Substitutions in a nanobody against a putative DNA binding protein from Streptococcus

Target, the putative DNA binding protein: MYQVIKMYGDWEPWWFLDGWTDDIVAQKRFATFESAASYYEKEWQKGCRHYSCYDSHQDFLAAFWNQEDERWCEECNEYLQQYHSLLLLKDGKPLPRQWHRKSLIKKNSQTPPKSCQMKD

Starting nanobody, numbered sequentially rather than by an antibody scheme: EVQLVESGGGLVQPGGSLTLSCAASGFTISSYSMAWYRQAPGKKRELVAYISTEGGANYMKSVKGRFTISRDNAKNSVYLQMNSLRAEDTAVYYCAAIRRKDREYYWGQGTLVTVSS

Predicted structure:
């Protein structure tokens, strides 16, 4: 079973931090890879058009953001970059190498993405 | 008092290796995710390696295959083995303990790693 997942939160999707599923804002299930990949690519193209910054990997994990979209993290004492993330998972796990697509490799970032970081 | 204390930084030649250590006191790391961050001069701090409470590890792309994060809950410590070091790895390295559920983030003071000929 394949899922296309949208997340919104403090980290890019490839970290899979403890509790990462709390950041899921939408998901769709698909019986076949082909239908999931088609849906992923449609949403991915929307992300590339809508957000000024993105980092997309060949294994169907992508982060989209605007630099001004930050939240104050009181426990970190720092502003954290917020990411809109897109994931295609098989049974809750990243896809094996045989399904990776090099055409998904794309990056446009003015500064390195922030995660929970202290201010200078 | 809660503390994370990093050690093991220093000057190393390109291609060399270092092991960073992070000792926790005032709390037990077993229920925390642990991470290493780094900050190069004039750059923003970035997440380098993350290890979950269950021991699953993930890495930034440029260090995957060269760096290994590990944890020893019995010694209340976390480690970063850095191999095949490059000039771009030069930074202050910070240890962090994270428990998102309870909104807890703890940071160390950092240890300097310099990779230079």
């Amino acid at each position: 079973m394949y899922q296309v997942i949208k997340m919104y939160g403090d980290w890019e999707p490839w970290w899979f931090l403890d509790g990462w599923t709390d950041d899921i804002v939408a998901q769709k299930r698909f019986a076949t890879f082909e239908s999931a990949a088609s849906y992923y690519e449609k949403e991915w193209q929307k992300g590339c058009r809508h957000y000024s910054c993105y980092d997309s990997h060949q294994d169907f994990l992508a982060a989209f953001w605007n630099q001004e979209d930050e939240r104050w993290c009181e426990e970190c004492n720092e502003y954290l970059q917020q990411y809109h993330s897109l994931l295609l998972l098989k049974d809750g796990k990243p896809l094996p190498r045989q399904w990776h697509r090099k055409s998904l490799i794309k990056k446009n970032s003015q500064t390195p993405p922030k995660s929970c970081q202290m201010k200078d | 008092e809660v503390q994370l204390v990093e050690s093991g930084g220093g000057l190393v030649q390109p291609g060399g290796s270092l092991t960073l250590s992070c000792a926790a006191s005032g709390f037990t790391i077993s229920s925390y995710s642990m991470a290493w961050y780094r900050q190069a001069p004039g750059k923003k701090r970035e997440l380098v390696a993350y290890i979950s409470t269950e021991g699953g590890a993930n890495y930034m792309k440029s260090v995957k295959g060269r760096f290994t994060i590990s944890r020893d809950n019995a010694k209340n410590s976390v480690y970063l083995q850095m191999n095949s070091l490059r000039a771009e790895d030069t930074a202050v390295y910070y240890c962090a303990a994270i428990r998102r559920k309870d909104r807890e983030y703890y940071w160390g003071q950092g240890t300097l790693v310099t990779v230079s000929s």

Every structure and every change in binding described here is predicted, not measured.

1. Problem: What do S52N in the binder's CDR2 loop and Y105V in CDR3 do? Solution: They are expected to hurt, so the starting design remains the reference, the best design so far. Tyr105 lies against the target's Trp11, Glu75, Cys76 and Cys116, whereas valine only grazes Glu75. Asn52 adds no firm contact, and binder Thr53 loses a hydrogen bond to target Asp18.

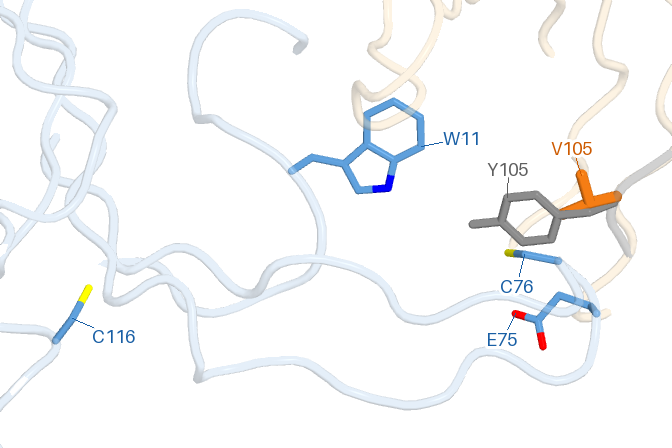
Y105V beside target Trp11, Glu75, Cys76 and Cys116, with the old side chain gray, the new one orange and target residues blue. Each close-up shows one of several predicted models, with close polar atoms joined by dashes; the text counts only contacts that most of the models share.

2. Problem: How does the binder fare with Y50T in CDR2 and R100I in CDR3? Solution: Predicted affinity rises, and this becomes the reference. Thr50 keeps tyrosine's packing with target Trp15 and Leu17 but drops its hydrogen bond to the Asp18 backbone. Ile100 trades a salt bridge with target Asp23 for contact with Trp11, Gly19 and Trp20 and a backbone hydrogen bond to Asp18. The binder shifts, bringing its Ser33 and Ile98 against target Leu17, so better nonpolar burial may explain the gain.

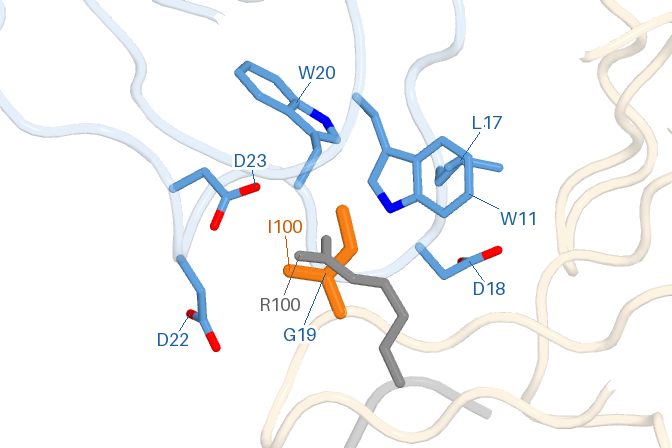
R100I near target Trp11, Asp18, Gly19, Trp20 and Asp23.

3. Problem: What follows from S33G in CDR1 with S52V in CDR2? Solution: Predicted affinity falls sharply. Val52 gains packing with target Leu17 and Asp18, but glycine gives up Ser33's contact with Leu17 and its hydrogen bonds to the Asp18 backbone and side chain. Losing that hydroxyl is a plausible cause.

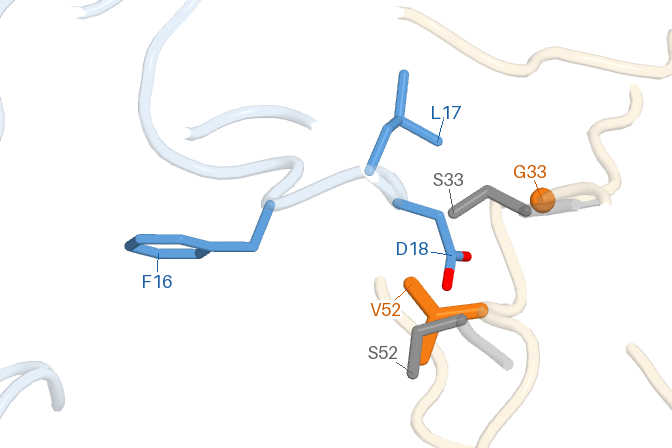
S33G and S52V with target Phe16, Leu17 and Asp18.

4. Problem: What if CDR2 takes S52W and N58M? Solution: The pair is expected to hurt greatly. Trp52 reaches target Phe16 and bonds to its backbone. Met58 still rests on target Trp15 but lacks asparagine's hydrogen bond to that residue's backbone. The lost bond or the bulk at 52 could be responsible.

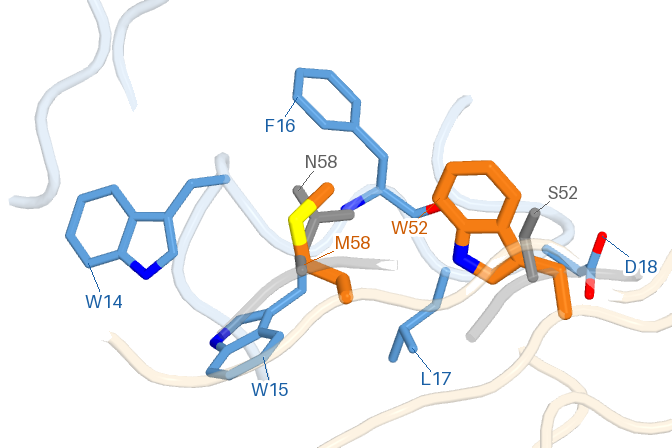
S52W and N58M along target Trp14 to Asp18.

5. Problem: How do S33W in CDR1 and R103H in CDR3 affect binding? Solution: Predicted affinity drops steeply, and the variant cannot be placed reliably. In the reference, Ser33 bonds to target Asp18, and Arg103 forms salt bridges with target Asp10 and Asp23. Tryptophan may not fit serine's space, and the mostly neutral histidine would pair less well with acids.

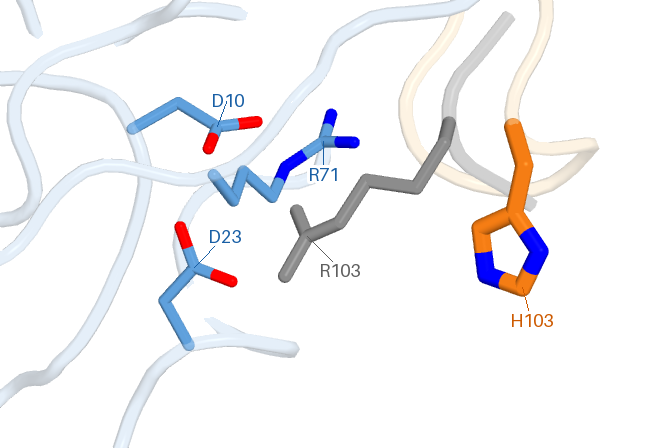
R103H laid onto the reference pose, near target Asp10, Asp23 and Arg71.

6. Problem: What comes of T53S and G56R in CDR2, plus Y105F in CDR3? Solution: They are expected to help, and all three enter the reference. Ser53 preserves threonine's hydrogen bonds to target Asp18, while Arg56 bonds to the target's Phe16 backbone, where glycine has no steady contact. Phe105 sheds tyrosine's hydrogen bonds to target Asp10 and Trp11 and sits among Trp11, Cys73, Cys76 and Leu80, a nonpolar patch suited to a plain ring. No single substitution can be credited.

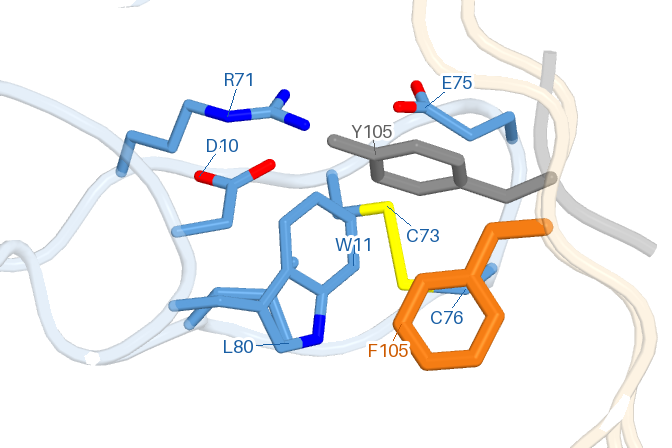
Y105F among target Asp10, Trp11, Cys73, Cys76 and Leu80.

7. Problem: What happens when CDR3 carries I98R, K101A and F105V? Solution: Predicted affinity falls a long way, with no dependable model of the complex. The reference's Ile98 touches target Trp11 and Leu17, an awkward setting for a charge, and valine probably covers less of Phe105's patch. Lys101 has only a glancing contact with target Asp22 to lose.

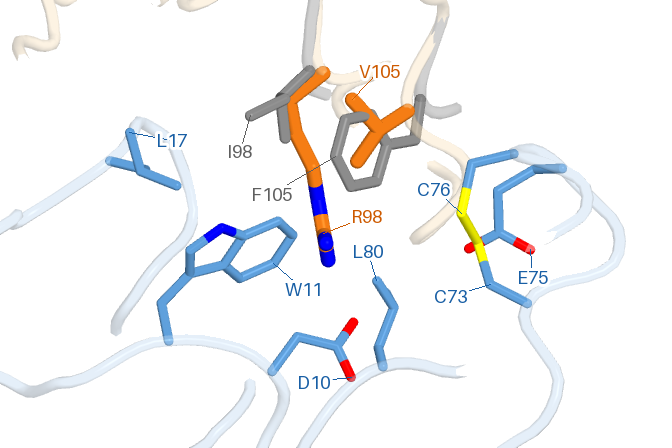
I98R and F105V laid onto the reference pose, near target Trp11, Leu17 and Leu80.

8. Problem: And with K101N, R103Y and F105H in that loop? Solution: These are expected to hurt badly, and the binding geometry is uncertain. Replacing Arg103 removes a positive charge near target Arg71, but any relief is evidently outweighed. Polar histidine may suit the target's Trp11 and Leu80 less well than phenylalanine does.

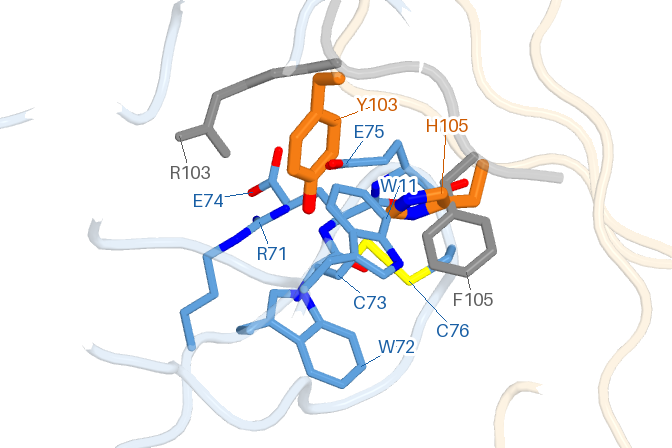
F105H and R103Y laid onto the reference pose, near target Trp11, Arg71 and Cys76.

9. Problem: What is the effect of Y32H in CDR1 with F105V in CDR3? Solution: A large fall in affinity is predicted. Either residue at 32 only brushes target Asp18. Val105 retains target Trp11 but loses Cys73, Cys76 and Leu80 as the binder moves, which suggests that the missing ring is the main cost.

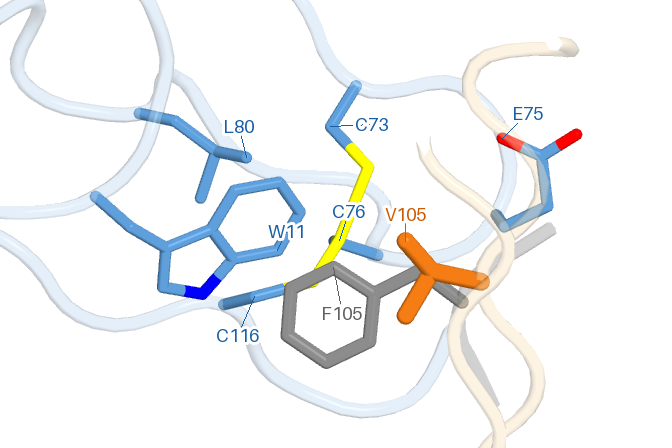
F105V with target Trp11, Cys73, Cys76 and Leu80.

10. Problem: Do I100F and F105Y in CDR3 help or hurt? Solution: They are expected to hurt considerably. Phe100 leaves target Leu17 and meets Trp20, Asp22 and Asp23. Tyr105 keeps the ring's packing and bonds to target Asp10, which also pairs with binder Arg103. These contacts do not readily explain the loss, though a nonpolar ring at 100 may sit poorly beside acids.

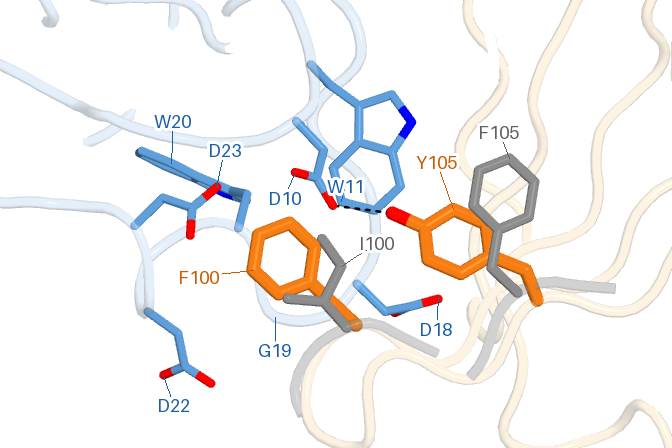
I100F and F105Y near target Asp10, Trp11, Trp20 and Asp23.

11. Problem: Where do I98M and I100W in CDR3 lead? Solution: Predicted affinity falls heavily. Met98 keeps isoleucine's partners, but Trp100 leaves target Leu17 and Gly19 for Asp10, Cys73 and Leu80. The binder repositions and its Phe105 loses target Trp11 and Leu80, as though the two rings compete for one patch.

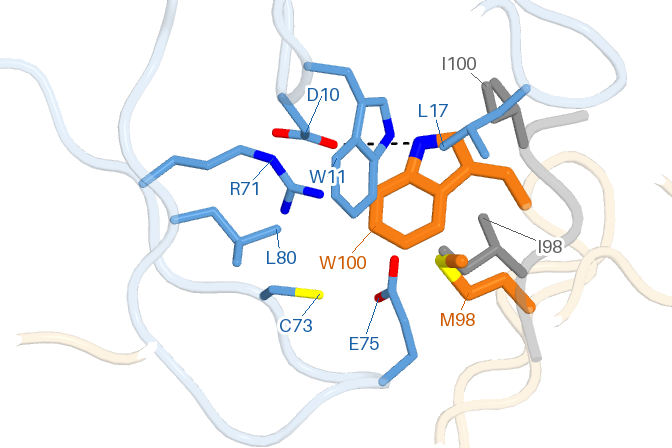
I100W and I98M with target Trp11, Leu17, Cys73 and Leu80.

12. Problem: What about N58L in CDR2 with I98Y and F105W in CDR3? Solution: The set is expected to hurt severely, and no trustworthy placement emerges. Leucine cannot supply Asn58's hydrogen bond to the target's Trp15 backbone, and the larger side chains at 98 and 105 might crowd target Trp11.

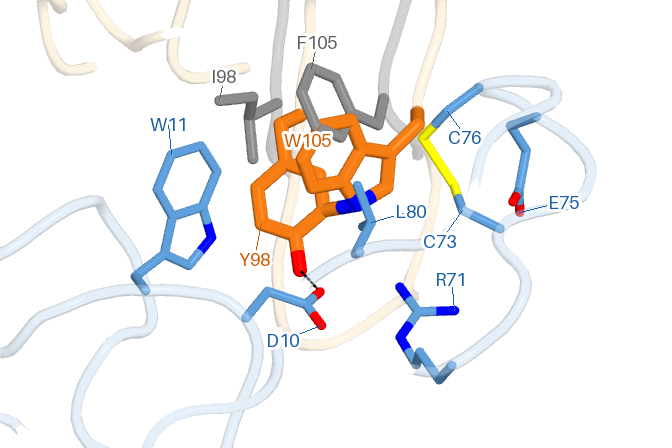
F105W and I98Y near target Trp11, Cys73, Cys76 and Leu80.

13. Problem: How does S52K in CDR2 fare alongside K101H and R103Q in CDR3? Solution: Predicted affinity is far lower, and the new contacts cannot be trusted. The old ones explain little: Ser52 and Lys101 merely skim target Asp18 and Asp22, respectively, and Arg103 lies near the like-charged target Arg71.

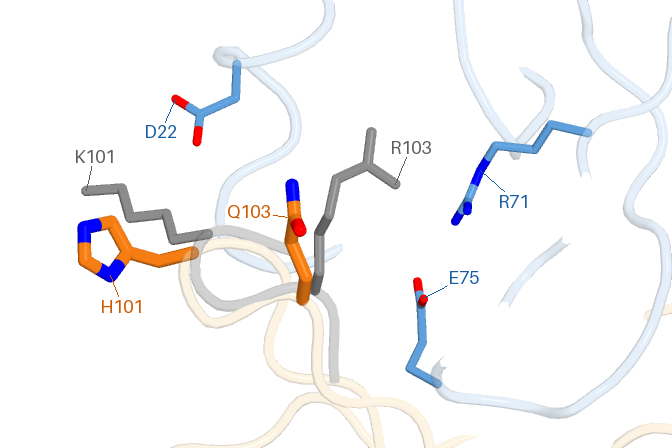
R103Q and K101H laid onto the reference pose, near target Asp22, Arg71 and Glu75.

14. Problem: What do S52T in CDR2 and I100R in CDR3 bring? Solution: Predicted affinity rises, making this the reference. Threonine's extra methyl group accompanies closer packing with target Leu17 and Asp18. Arg100 keeps contact with target Trp11, bonds to the Gly19 backbone and restores the Asp23 salt bridge, although binder positions 98 and 100 both lose Leu17. Since this reverses a substitution from step 2, isoleucine need not be the source of that earlier gain.

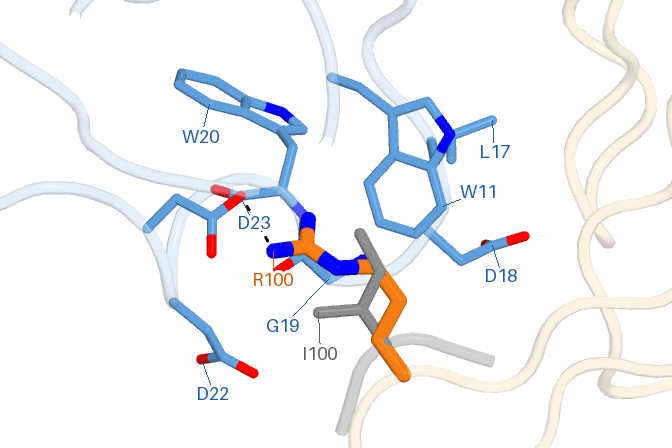
I100R beside target Trp11, Leu17, Gly19 and Asp23.

15. Problem: What results from S33V in CDR1 and R100N in CDR3? Solution: They are expected to hurt a great deal. Val33 touches target Leu17 and Asp18 but lacks serine's hydrogen bonds. The short, neutral Asn100 scarcely reaches target Trp11 and loses the links to Gly19 and Asp23. Both losses probably contribute.

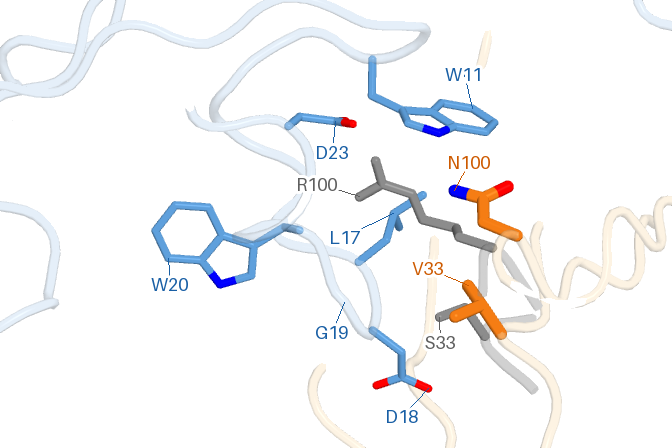
R100N and S33V with target Trp11, Asp18, Gly19 and Asp23.

16. Problem: How does the design respond to N58L in CDR2 with R100K and E104Y in CDR3? Solution: Predicted affinity falls markedly. Lys100 keeps the salt bridge to target Asp23, but the hydrogen bonds from 58 and 100 to the target's Trp15 and Gly19 backbones vanish. Tyr104, like glutamate, hardly meets target Glu75. The binder shifts, its Thr52 leaving target Leu17 and Asp18 while its Ile98 and Ser33 gain contact there. Keeping the charge at 100 seems insufficient here.

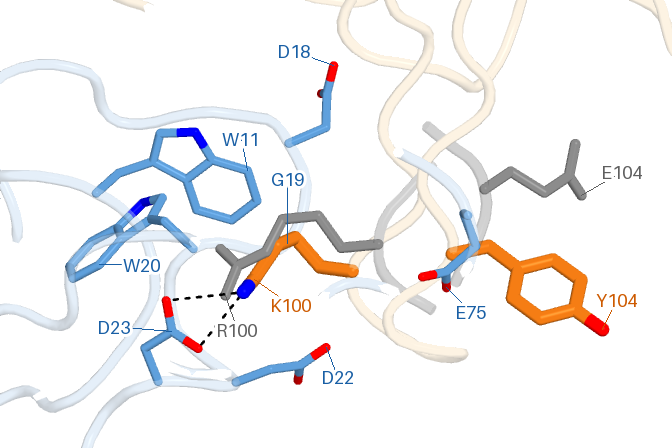
R100K and E104Y near target Trp11, Gly19, Asp23 and Glu75.

17. Problem: What changes with Y59I in CDR2 and I98Y in CDR3? Solution: They are expected to hurt substantially. Position 59 stays at the fringe of target Trp15. Tyr98 adds a hydrogen bond to target Trp11 and packing with Leu17, yet binder Arg100 loses its bond to target Gly19. The ring may disturb the loop, but the contacts leave so large a loss unexplained.

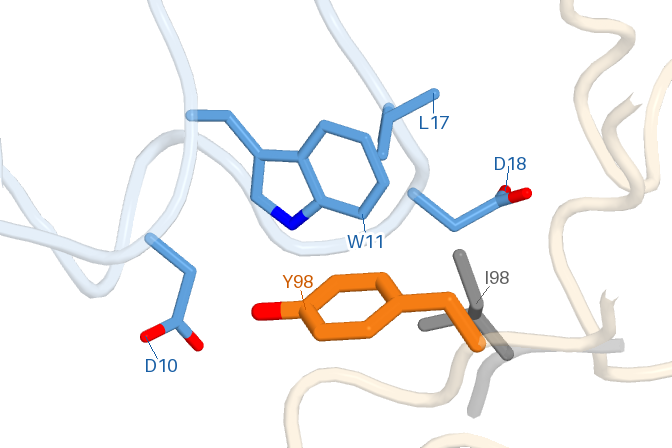
I98Y with target Asp10, Trp11, Leu17 and Asp18.

18. Problem: What if CDR3 takes R100S and F105R? Solution: Predicted affinity drops sharply. Ser100 forfeits arginine's contacts with target Trp11, Gly19 and Asp23. Arg105 gains a salt bridge to target Asp10, but loses Glu75 and Leu80 and approaches the positive Arg71. The new ion pair apparently cannot cover those costs.

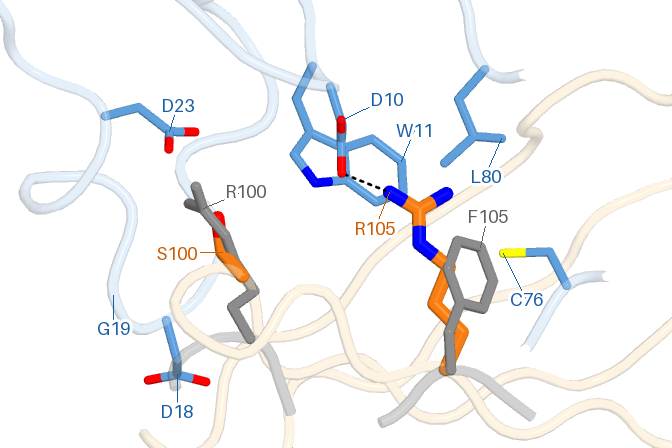
F105R and R100S near target Asp10, Trp11, Asp23 and Leu80.

19. Problem: How do N58W and Y59W in CDR2 fare? Solution: They are expected to hurt, and the reference stands. Trp58 lies against target Trp15 and Phe16 without asparagine's hydrogen bond, while Trp59 remains peripheral. Extra aromatic surface seems a poor exchange for that bond.

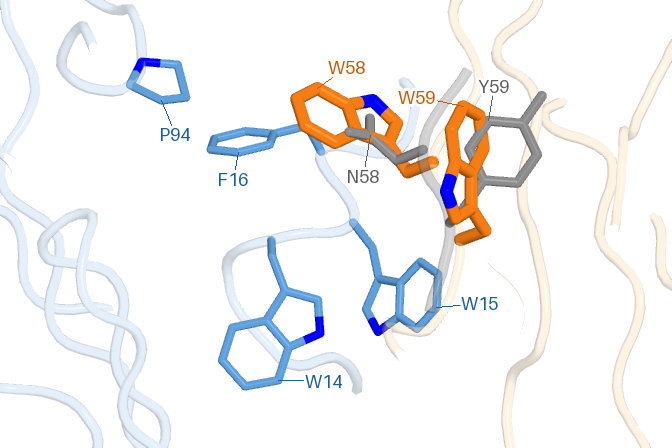
N58W and Y59W beside target Trp14, Trp15, Phe16 and Pro94.

The best design comes from step 14 and differs from the start by Y50T, S52T, T53S, G56R and Y105F. Its predicted affinity is far higher than the start's, and its interface is modelled with confidence.

Final nanobody: EVQLVESGGGLVQPGGSLTLSCAASGFTISSYSMAWYRQAPGKKRELVATITSEGRANYMKSVKGRFTISRDNAKNSVYLQMNSLRAEDTAVYYCAAIRRKDREFYWGQGTLVTVSS

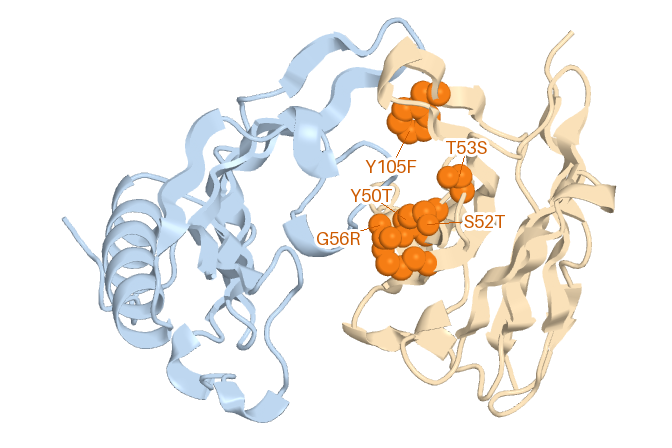
The final complex, with the target pale blue, the binder pale orange and side chains that differ from the start as orange spheres.

What does this target want from a binder? Because substitutions always come in groups here, preferences at single positions are inferences. Along the target's Trp15 to Asp18 stretch, the predictions favor small polar side chains: Ser33 and Ser53 to hydrogen-bond with Asp18, Thr50 and Thr52 to fit against Leu17, and Asn58 to bond with the Trp15 backbone. Binder Arg56 is retained, though its bond to target Phe16 is not among the final contacts.

Around target Trp11, they favor isoleucine at 98 and phenylalanine at 105, whose ring also covers target Cys76 and Leu80. At 100, arginine spans target Trp11, Gly19 and Asp23, while isoleucine also appears in improved designs. The binder's framework adds Tyr37 bonded to target Trp11, Arg45 paired with Glu78, Leu47 against Trp15 and Trp107 against Cys76.

The predictions disfavor designs that replace Ser33 or Asn58, put bulky residues at 52 or 98, place an aromatic or short polar residue at 100, or make 105 small or charged. Added contacts alone do not ensure higher predicted affinity, especially when hydrogen bonds to the target's backbone are lost in exchange.